Tuning a nanobody against the toxin RelE

The starting design was a 123-residue nanobody that lay against its target using CDR2, CDR3 and part of its framework. The target was the addiction module toxin RelE from Candidatus Woesearchaeota. All structures and outcomes described here were computed predictions, and binding was never measured.

Target sequence: MVYFTDIQPTEHYLKEHEKDVTWDKVVEIIFTTKDPRKKGNRFEIEKHGYYVLFEIKNKVLYVINAKKL

Starting nanobody: QVQLVESGGGLVQAGGSLRLSCAASGATDSIGLMTWFRQAPGKEREFVAAVFVEDGRTTYLPSVKGRFTISRDNAKNTVYLQMSSLKPEDTAVYYCGGVPEDEDYLNLYPDYWGQGTQVTVSS

Predicted starting complex, target first:
């Protein structure tokens, strides 16, 4: 079973976080990470000094938050 | 086990085009995502493109979007990377990757890798 078949930024990420972590970097982090940590209905990645928070709905991965730690 | 074999690399001038192929064999029914990564000398392996086996949707490294196209021939278990408008910074070894479907955890990074094919873009 495939967890998702598309990846999209949320309006919140675009308004609040894209200036801090570009979409290029977010995509790189997501596709280079094994086993993101589950946080309720969402997933977290902490990698190379970056934080990414996302959820998966209807097989679409929605990026909610990204920041440099 | 899954075996992946890349082909189609070579030397090409800037602005040119190249098509890479990745033939998959073995237990390929277990693969949910086929990917291309690349690695330039002295750099980490970098995601380029992915195609989801279930519905054929694609995702790209944003900096190659519009220039590169990943596609899959379902009947042949072969994935392609059509590269156009090539730039010297696209020079790298390109690797095909296979991500197994896993029932226990979300995994987005390939477990299976090909040997790589060299792409060199000259100015």
């Amino acid at each position: 079973m495939v967890y998702f078949t598309d990846i999209q930024p949320t309006e919140h990420y675009l308004k609040e976080h894209e200036k801090d972590v570009t979409w290029d970097k977010v995509v790189e982090i997501i596709f280079t990470t094994k086993d993101p940590r589950k946080k309720g209905n969402r997933f977290e990645i902490e990698k190379h000094g970056y934080y990414v928070l996302f959820e998966i709905k209807n097989k679409v991965l929605y990026v909610i938050n990204a920041k440099k730690l | 086990q899954v075996q992946l074999v890349e082909s189609g690399g070579g030397l090409v001038q800037a602005g040119g085009s190249l098509r890479l192929s990745c033939a998959a064999s073995g237990a390929t029914d277990s693969i949910g995502l086929m990917t291309w990564f690349r690695q330039a000398p002295g750099k980490e392996r970098e995601f380029v493109a992915a195609v989801f086996v279930e519905d054929g949707r694609t995702t790209y490294l944003p900096s190659v979007k519009g220039r590169f196209t990943i596609s899959r021939d379902n009947a042949k278990n072969t994935v392609y990377l059509q590269m156009s408008s090539l730039k010297p910074e696209d020079t790298a070894v390109y690797y095909c990757g296979g991500v197994p479907e896993d029932e226990d955890y979300l995994n987005l990074y390939p477990d299976y890798w090909g040997q790589g094919t060299q792409v060199t873009v000259s100015s």

Residues are numbered sequentially along each chain, not by an antibody scheme. In CDR3, binder L106 nestled among target Y3, F4, P36, F43, F54 and I56, while binder L108 touched target F4 and I30. Binder Y109 and D111 both met target K34, the latter in a salt bridge. CDR2 lay along the target's N-terminal segment, and framework F47 covered target helix residues V27 and F31. Each candidate was made from, and compared with, the best design so far, called the incumbent.

The first candidate combined R57S in CDR2 with Y105E in CDR3 and was predicted to leave the stability of the complex about unchanged. Serine still touched target T5 but lost the arginine's salt bridge to target D6. At position 105, a tyrosine resting on target D35 gave way to a like charge beside it. Either these apparent costs were small or they were offset, and the starting design remained the incumbent.

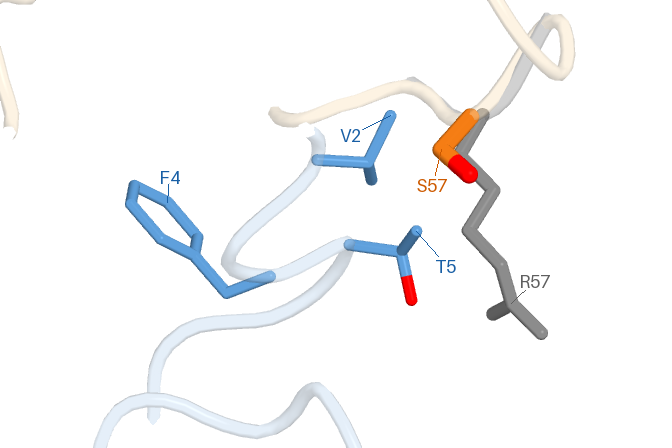
R57S near target V2, F4 and T5, with the old binder laid onto the new pose, the old side chain in gray, the new in orange and target residues in blue. Here and below, any dashes link polar atoms that lie close in one sampled model; some don't hold up in repeat predictions, and the text doesn't count them.

N107E, in CDR3, was predicted to destabilize the complex. The asparagine had only grazed target K34. An acid near that lysine might have seemed attractive, but the candidate could not be placed reliably on the target, leaving no contacts to explain the loss.

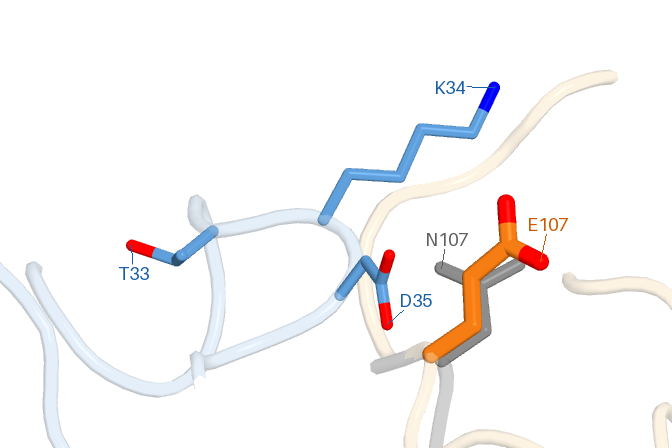
N107E beside target T33, K34 and D35.

Pairing E54S in CDR2 with L106M in CDR3 was also predicted to destabilize the complex, and the binding mode was uncertain. Serine removed the charge that had paired with target K59, while methionine put a more flexible, unbranched chain where leucine had fitted the target's hydrophobic cluster. Either mutation could have been responsible.

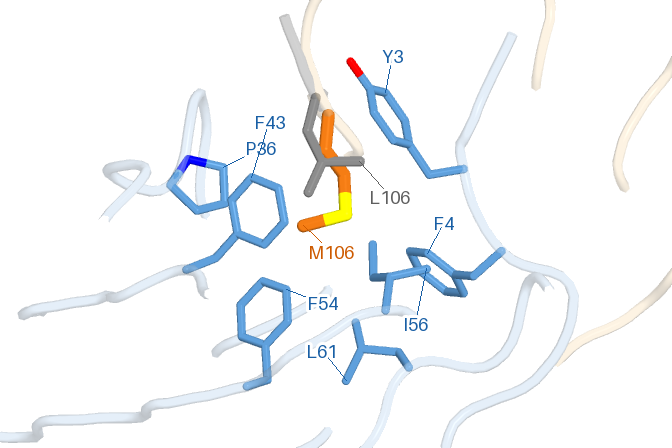
L106M among target Y3, F4, P36, F43, F54 and I56.

The next candidate carried Y105M and L106R, and the prediction was a less stable complex. No dependable pose emerged. Burying a charge among target F4, F43 and F54 was a likely cost, although the loss of the binder tyrosine against target D35 could not be separated from it.

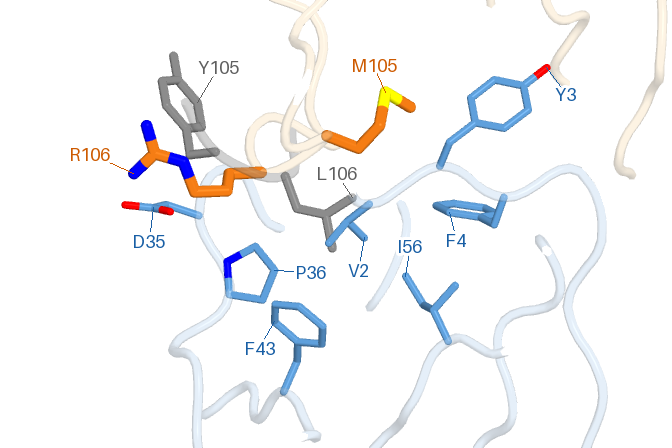
L106R and Y105M with target F4, D35, P36, F43 and I56.

Y105E together with L108Y was predicted to stabilize the complex greatly. Where leucine had touched target F4 and I30, binder Y108 lay against target F4 and F31 and hydrogen-bonded to the backbone of target V2. Binder E105 made a backbone-to-backbone hydrogen bond with that same valine, despite sitting near the like charge of target D35. Elsewhere, binder L33, F37 and A50 gained contacts with target M1, T32 and F31 respectively, while CDR2 lost some packing on target T5 and its salt bridge to target K59. Because Y105E had brought no gain alongside R57S, the new aromatic ring was the more plausible cause, though neither mutation was tried alone. This candidate became the incumbent.

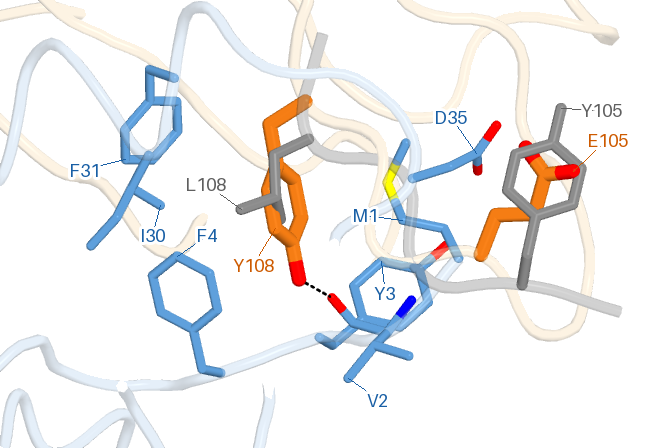
L108Y and Y105E with target V2, F4, I30, F31 and D35.

Y109L, in CDR3, was predicted to destabilize the complex severely. The tyrosine had lain against T32 and K34 in a target loop, and with leucine the nanobody found no well-defined position. A flat ring probably suited that surface better than a shorter, branched chain.

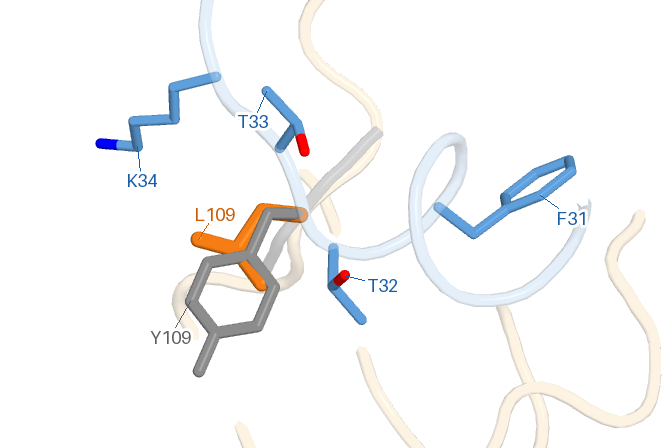
Y109L beside target F31, T32, T33 and K34.

With F52W in CDR2 and E101D in CDR3, predicted stability hardly moved. Tryptophan kept the phenylalanine's contacts with target M1, Y3 and F4 and added a hydrogen bond to the backbone of that F4. The shorter acid at 101 bonded to the backbone of target M1 instead of target Y3, and binder D55 replaced binder E54 as a partner of that tyrosine. The exchanges appeared to balance, and neither mutation was kept.

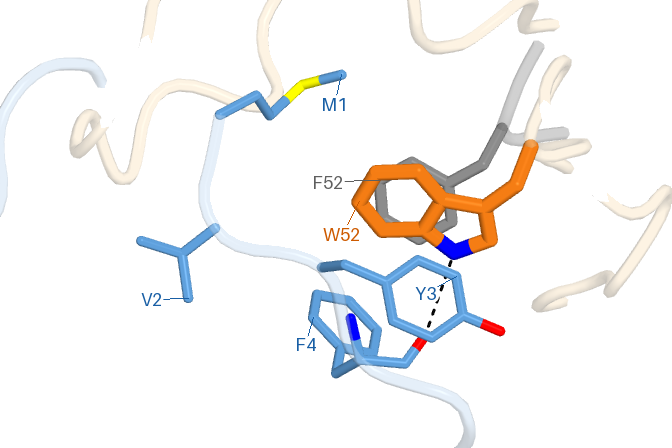
F52W against target M1, V2, Y3 and F4.

A candidate bearing E54W and E105D was predicted to destabilize the complex greatly, and it gave no trustworthy pose. Binder E54 had touched and hydrogen-bonded to target Y3, where a bulky indole may have fitted poorly. Aspartate preserved the charge at 105 but might have disturbed the backbone pairing with target V2. The two effects could not be told apart.

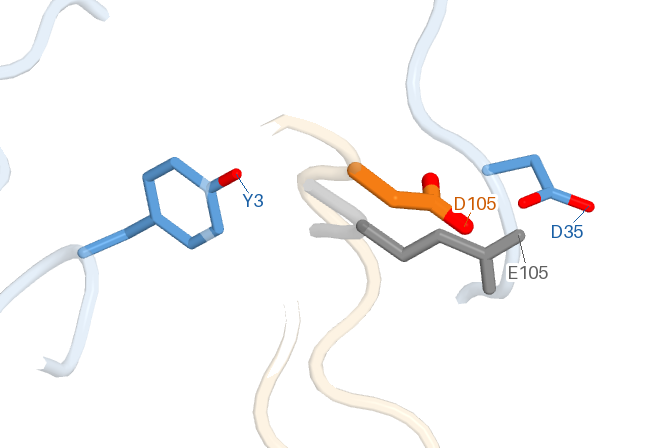
E105D near target Y3 and D35.

For P100R, in CDR3, the prediction was a large destabilization. Proline and arginine alike merely brushed target M1. Binder S63 lost its hydrogen bonds to target D24, while binder E105 and L106 gained contacts with target D35, a mixed result that did not explain the decline. Proline restricts the backbone, so it may have helped to hold the loop in shape.

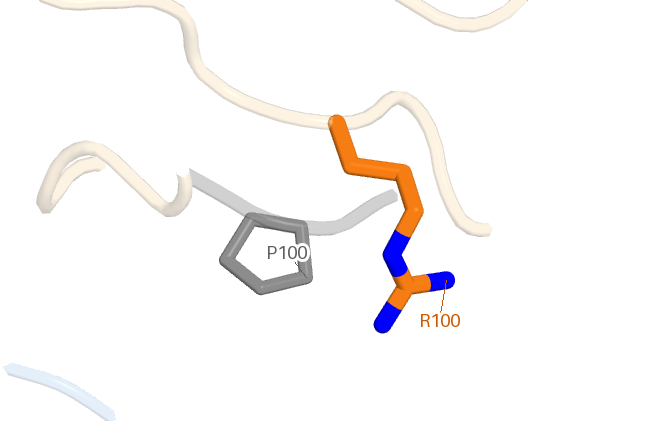
P100R, with no target residue close enough to be drawn.

Y108N was predicted to make the complex far less stable. Its binding geometry was unresolved, but a small polar amide could hardly have covered target F4 and F31 as the tyrosine had. This single mutation supported the view that the large side chain at 108 was central to the incumbent's fit.

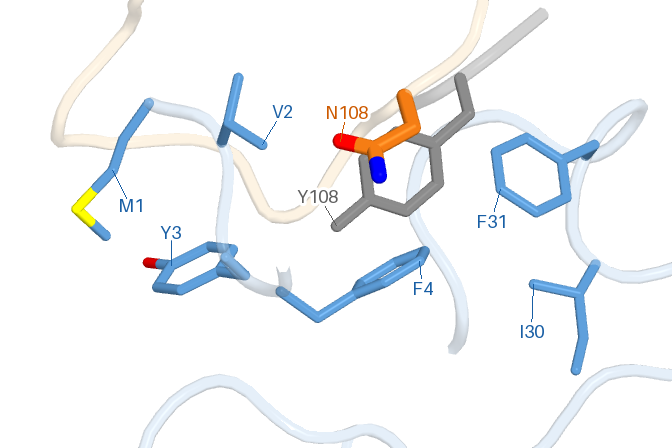
Y108N with target V2, F4, I30 and F31.

F52K and E103D together were predicted to destabilize the complex sharply, leaving no credible pose. Lysine put a charge where a ring had met target M1, Y3 and F4, plausibly a poor match for those largely nonpolar side chains. However, binder E103 in CDR3 had shared a backbone hydrogen bond with target M1, and its replacement might also have mattered.

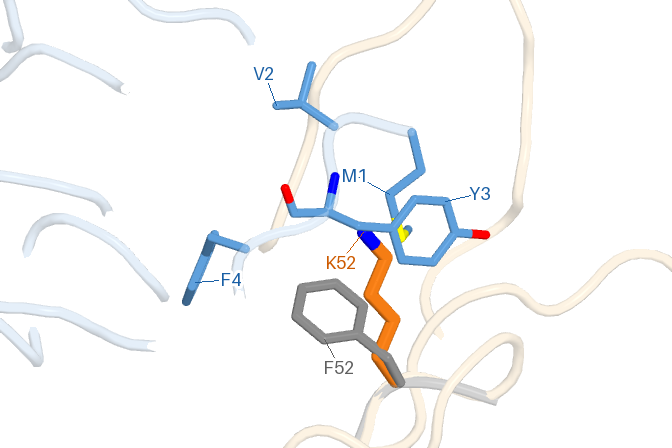
F52K near target M1, V2, Y3 and F4, with the variant laid onto the earlier design's pose.

Combining D102A with Y109K gave a large predicted loss of stability. Alanine kept the backbone hydrogen bond to target M1, and lysine still touched target T32 and K34, although binder L33 and F52 lost their contact with target M1. Setting a lysine against another lysine may have been unfavorable, or the aspartate may have supported the loop. Keeping the same neighbors was evidently not enough.

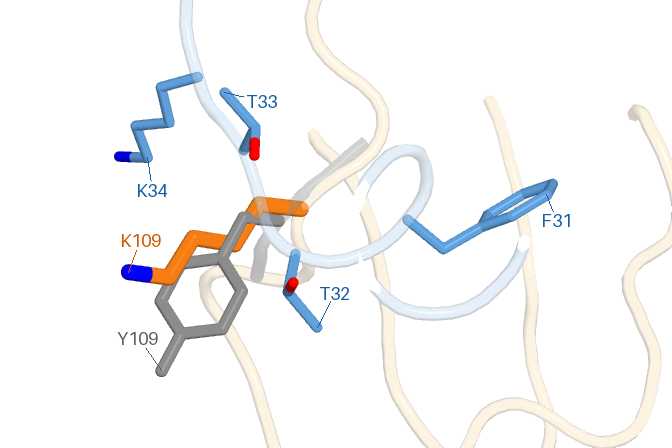
Y109K beside target F31, T32, T33 and K34.

The double mutation Y108N and Y109Q was predicted to destabilize the complex greatly. It removed the rings that had covered target F4 and F31 and target T32 and K34, and the nanobody could not be positioned with confidence. Since Y108N alone had been very damaging, the result said little about glutamine at 109.

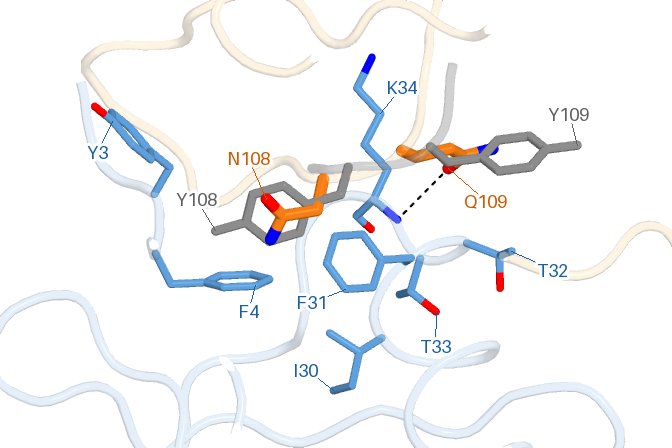
Y108N and Y109Q with target F4, F31, T32 and K34.

E105N, on its own, was predicted to destabilize the complex strongly. Asparagine retained the backbone hydrogen bond to target V2 and removed the like charge near target D35, so the contacts did not account for the outcome. Relieving an apparent repulsion was no guarantee of improvement.

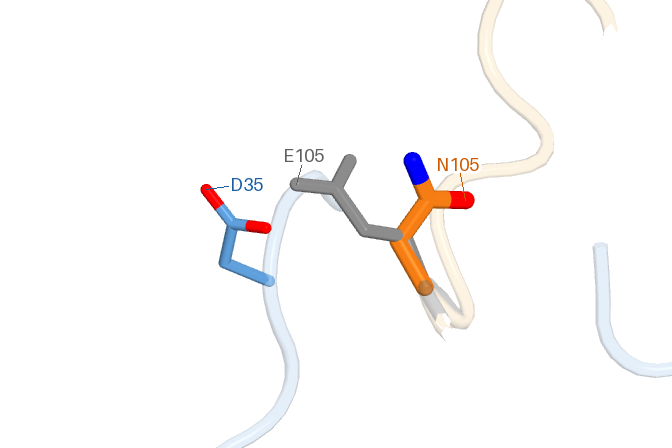
E105N beside target D35.

A far less stable complex was predicted for E101W. The glutamate had hydrogen-bonded to target Y3, and with tryptophan no reliable arrangement was found. As aspartate had been tolerated here alongside F52W, the position seemed to prefer a modestly sized acid to a large ring.

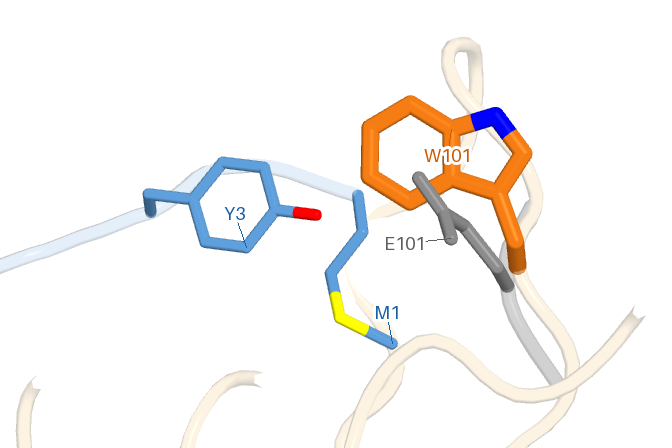
E101W near target M1 and Y3.

F52Y was next combined with V99A in CDR3, and the pair was predicted to destabilize the complex severely. Both original side chains had touched target M1, with the phenylalanine also reaching target Y3 and F4. The new pose was too uncertain to show whether the added hydroxyl or the trimmed valine was at fault.

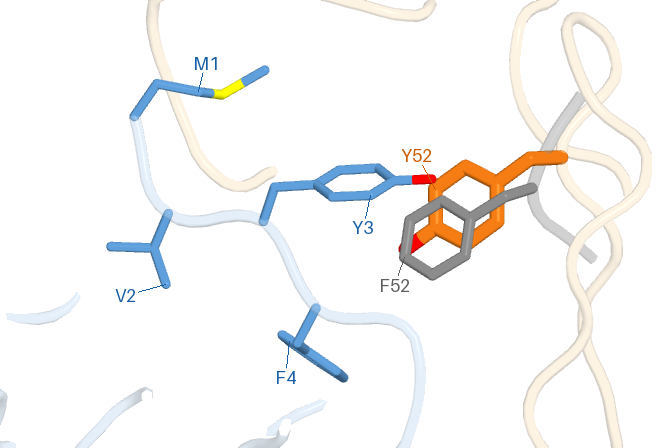
F52Y with target M1, V2, Y3 and F4.

E101L with Y108I was likewise predicted to be strongly destabilizing. Leucine touched target M1 but gave up the hydrogen bond to target Y3. Isoleucine reached target F4, I30 and F31 but lost the bond to the backbone of target V2, and the contacts gained earlier by binder L33, F37 and A50 disappeared. Nonpolar contact alone apparently could not replace what the glutamate and tyrosine had jointly supplied.

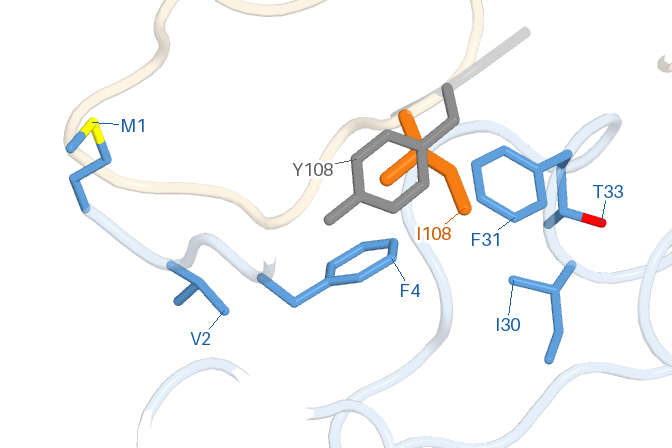
Y108I among target V2, F4, I30 and F31.

F52Y paired with Y109F was predicted to stabilize the complex. Binder F109 preserved the packing against target T32 and K34, suggesting that the ring mattered more than the hydroxyl there. Binder Y52 stayed on target M1 and Y3 but left target F4, whose backbone gained a hydrogen bond from binder T59. Binder R57 now touched and hydrogen-bonded to target Y3. In the framework, E46 no longer sat near the like charge of target E28, and some packing on target V27 and T32 was lost. Neither mutation could take sole credit, but the result cast suspicion on V99A in the earlier pairing. Both were carried into the new incumbent.

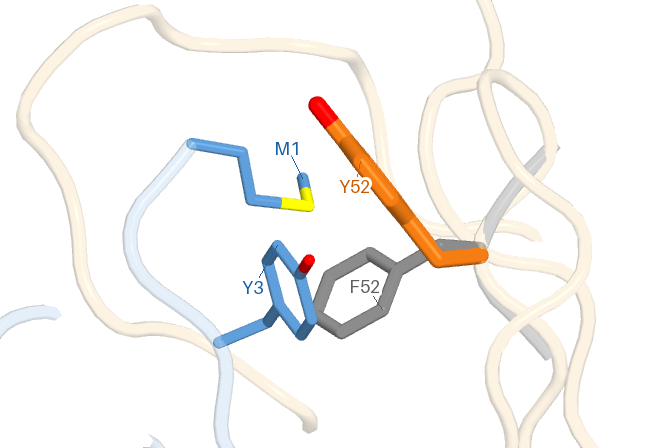
F52Y near target M1 and Y3, with the old binder laid onto the new pose.

R57S, now made alone, was predicted to stabilize the complex further, and it was kept. Serine remained against target Y3 but lost the arginine's hydrogen bond to it and the contact with target T5, so the contacts offered no direct explanation. Unlike in the starting design, the arginine had no salt bridge with target D6 to lose, which may have made a long, flexible side chain easier to give up.

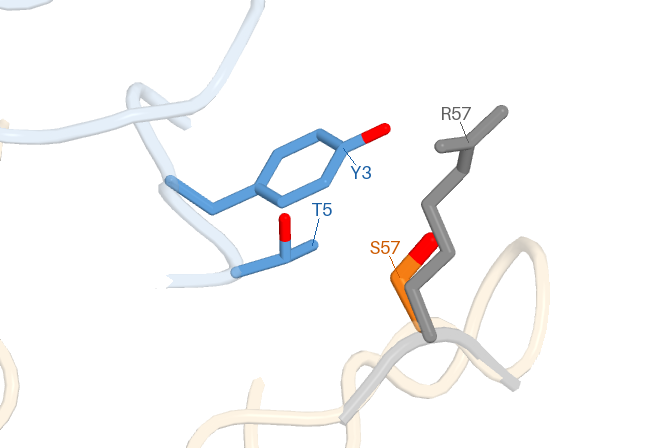
R57S beside target Y3 and T5.

That candidate was the best overall. It carried F52Y, R57S, Y105E, L108Y and Y109F, and was predicted to form a far more stable complex than the starting design, with a confidently modelled interface.

Final nanobody: QVQLVESGGGLVQAGGSLRLSCAASGATDSIGLMTWFRQAPGKEREFVAAVYVEDGSTTYLPSVKGRFTISRDNAKNTVYLQMSSLKPEDTAVYYCGGVPEDEDELNYFPDYWGQGTQVTVSS

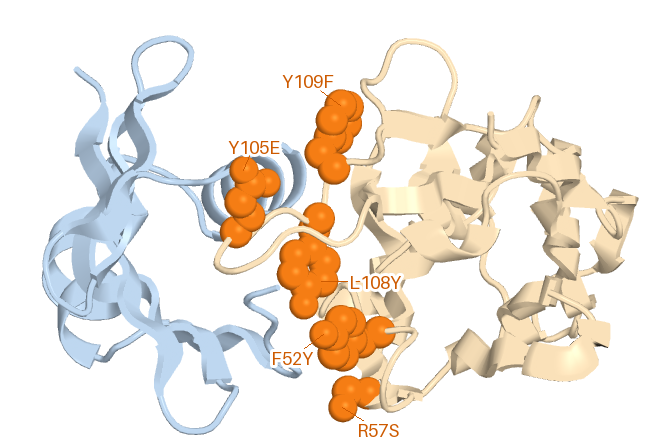
The whole final complex, with the target in pale blue, the binder in pale orange and the side chains that differ from the start as orange spheres.

Taken together, the predictions favored a binder whose CDR3 carried the interface through three side chains. These were leucine at 106 in the hydrophobic cluster around target F4, F43 and F54, tyrosine at 108 covering target F4 and F31 while hydrogen-bonding to the target backbone, and an aromatic ring at 109 against target T32 and K34. Along the target's N-terminus they favored an acid at 101, glutamate at 105 and proline at 100, in a loop that paired its backbone with target M1 and V2. CDR2 did best with an aromatic residue at 52 and, once the other mutations were present, serine at 57. Framework F47 and T59 on target F31, and salt bridges from binder K65 and D111 to target D6 and K34, completed the modelled site.

The predictions argued against replacing the rings at 108 and 109 with aliphatic or polar chains, and against arginine at 100, tryptophan at 101, asparagine at 105 and glutamate at 107. Positive charges at 52 or 106 and alanine at 99 also looked best avoided, although that evidence came only from paired mutations.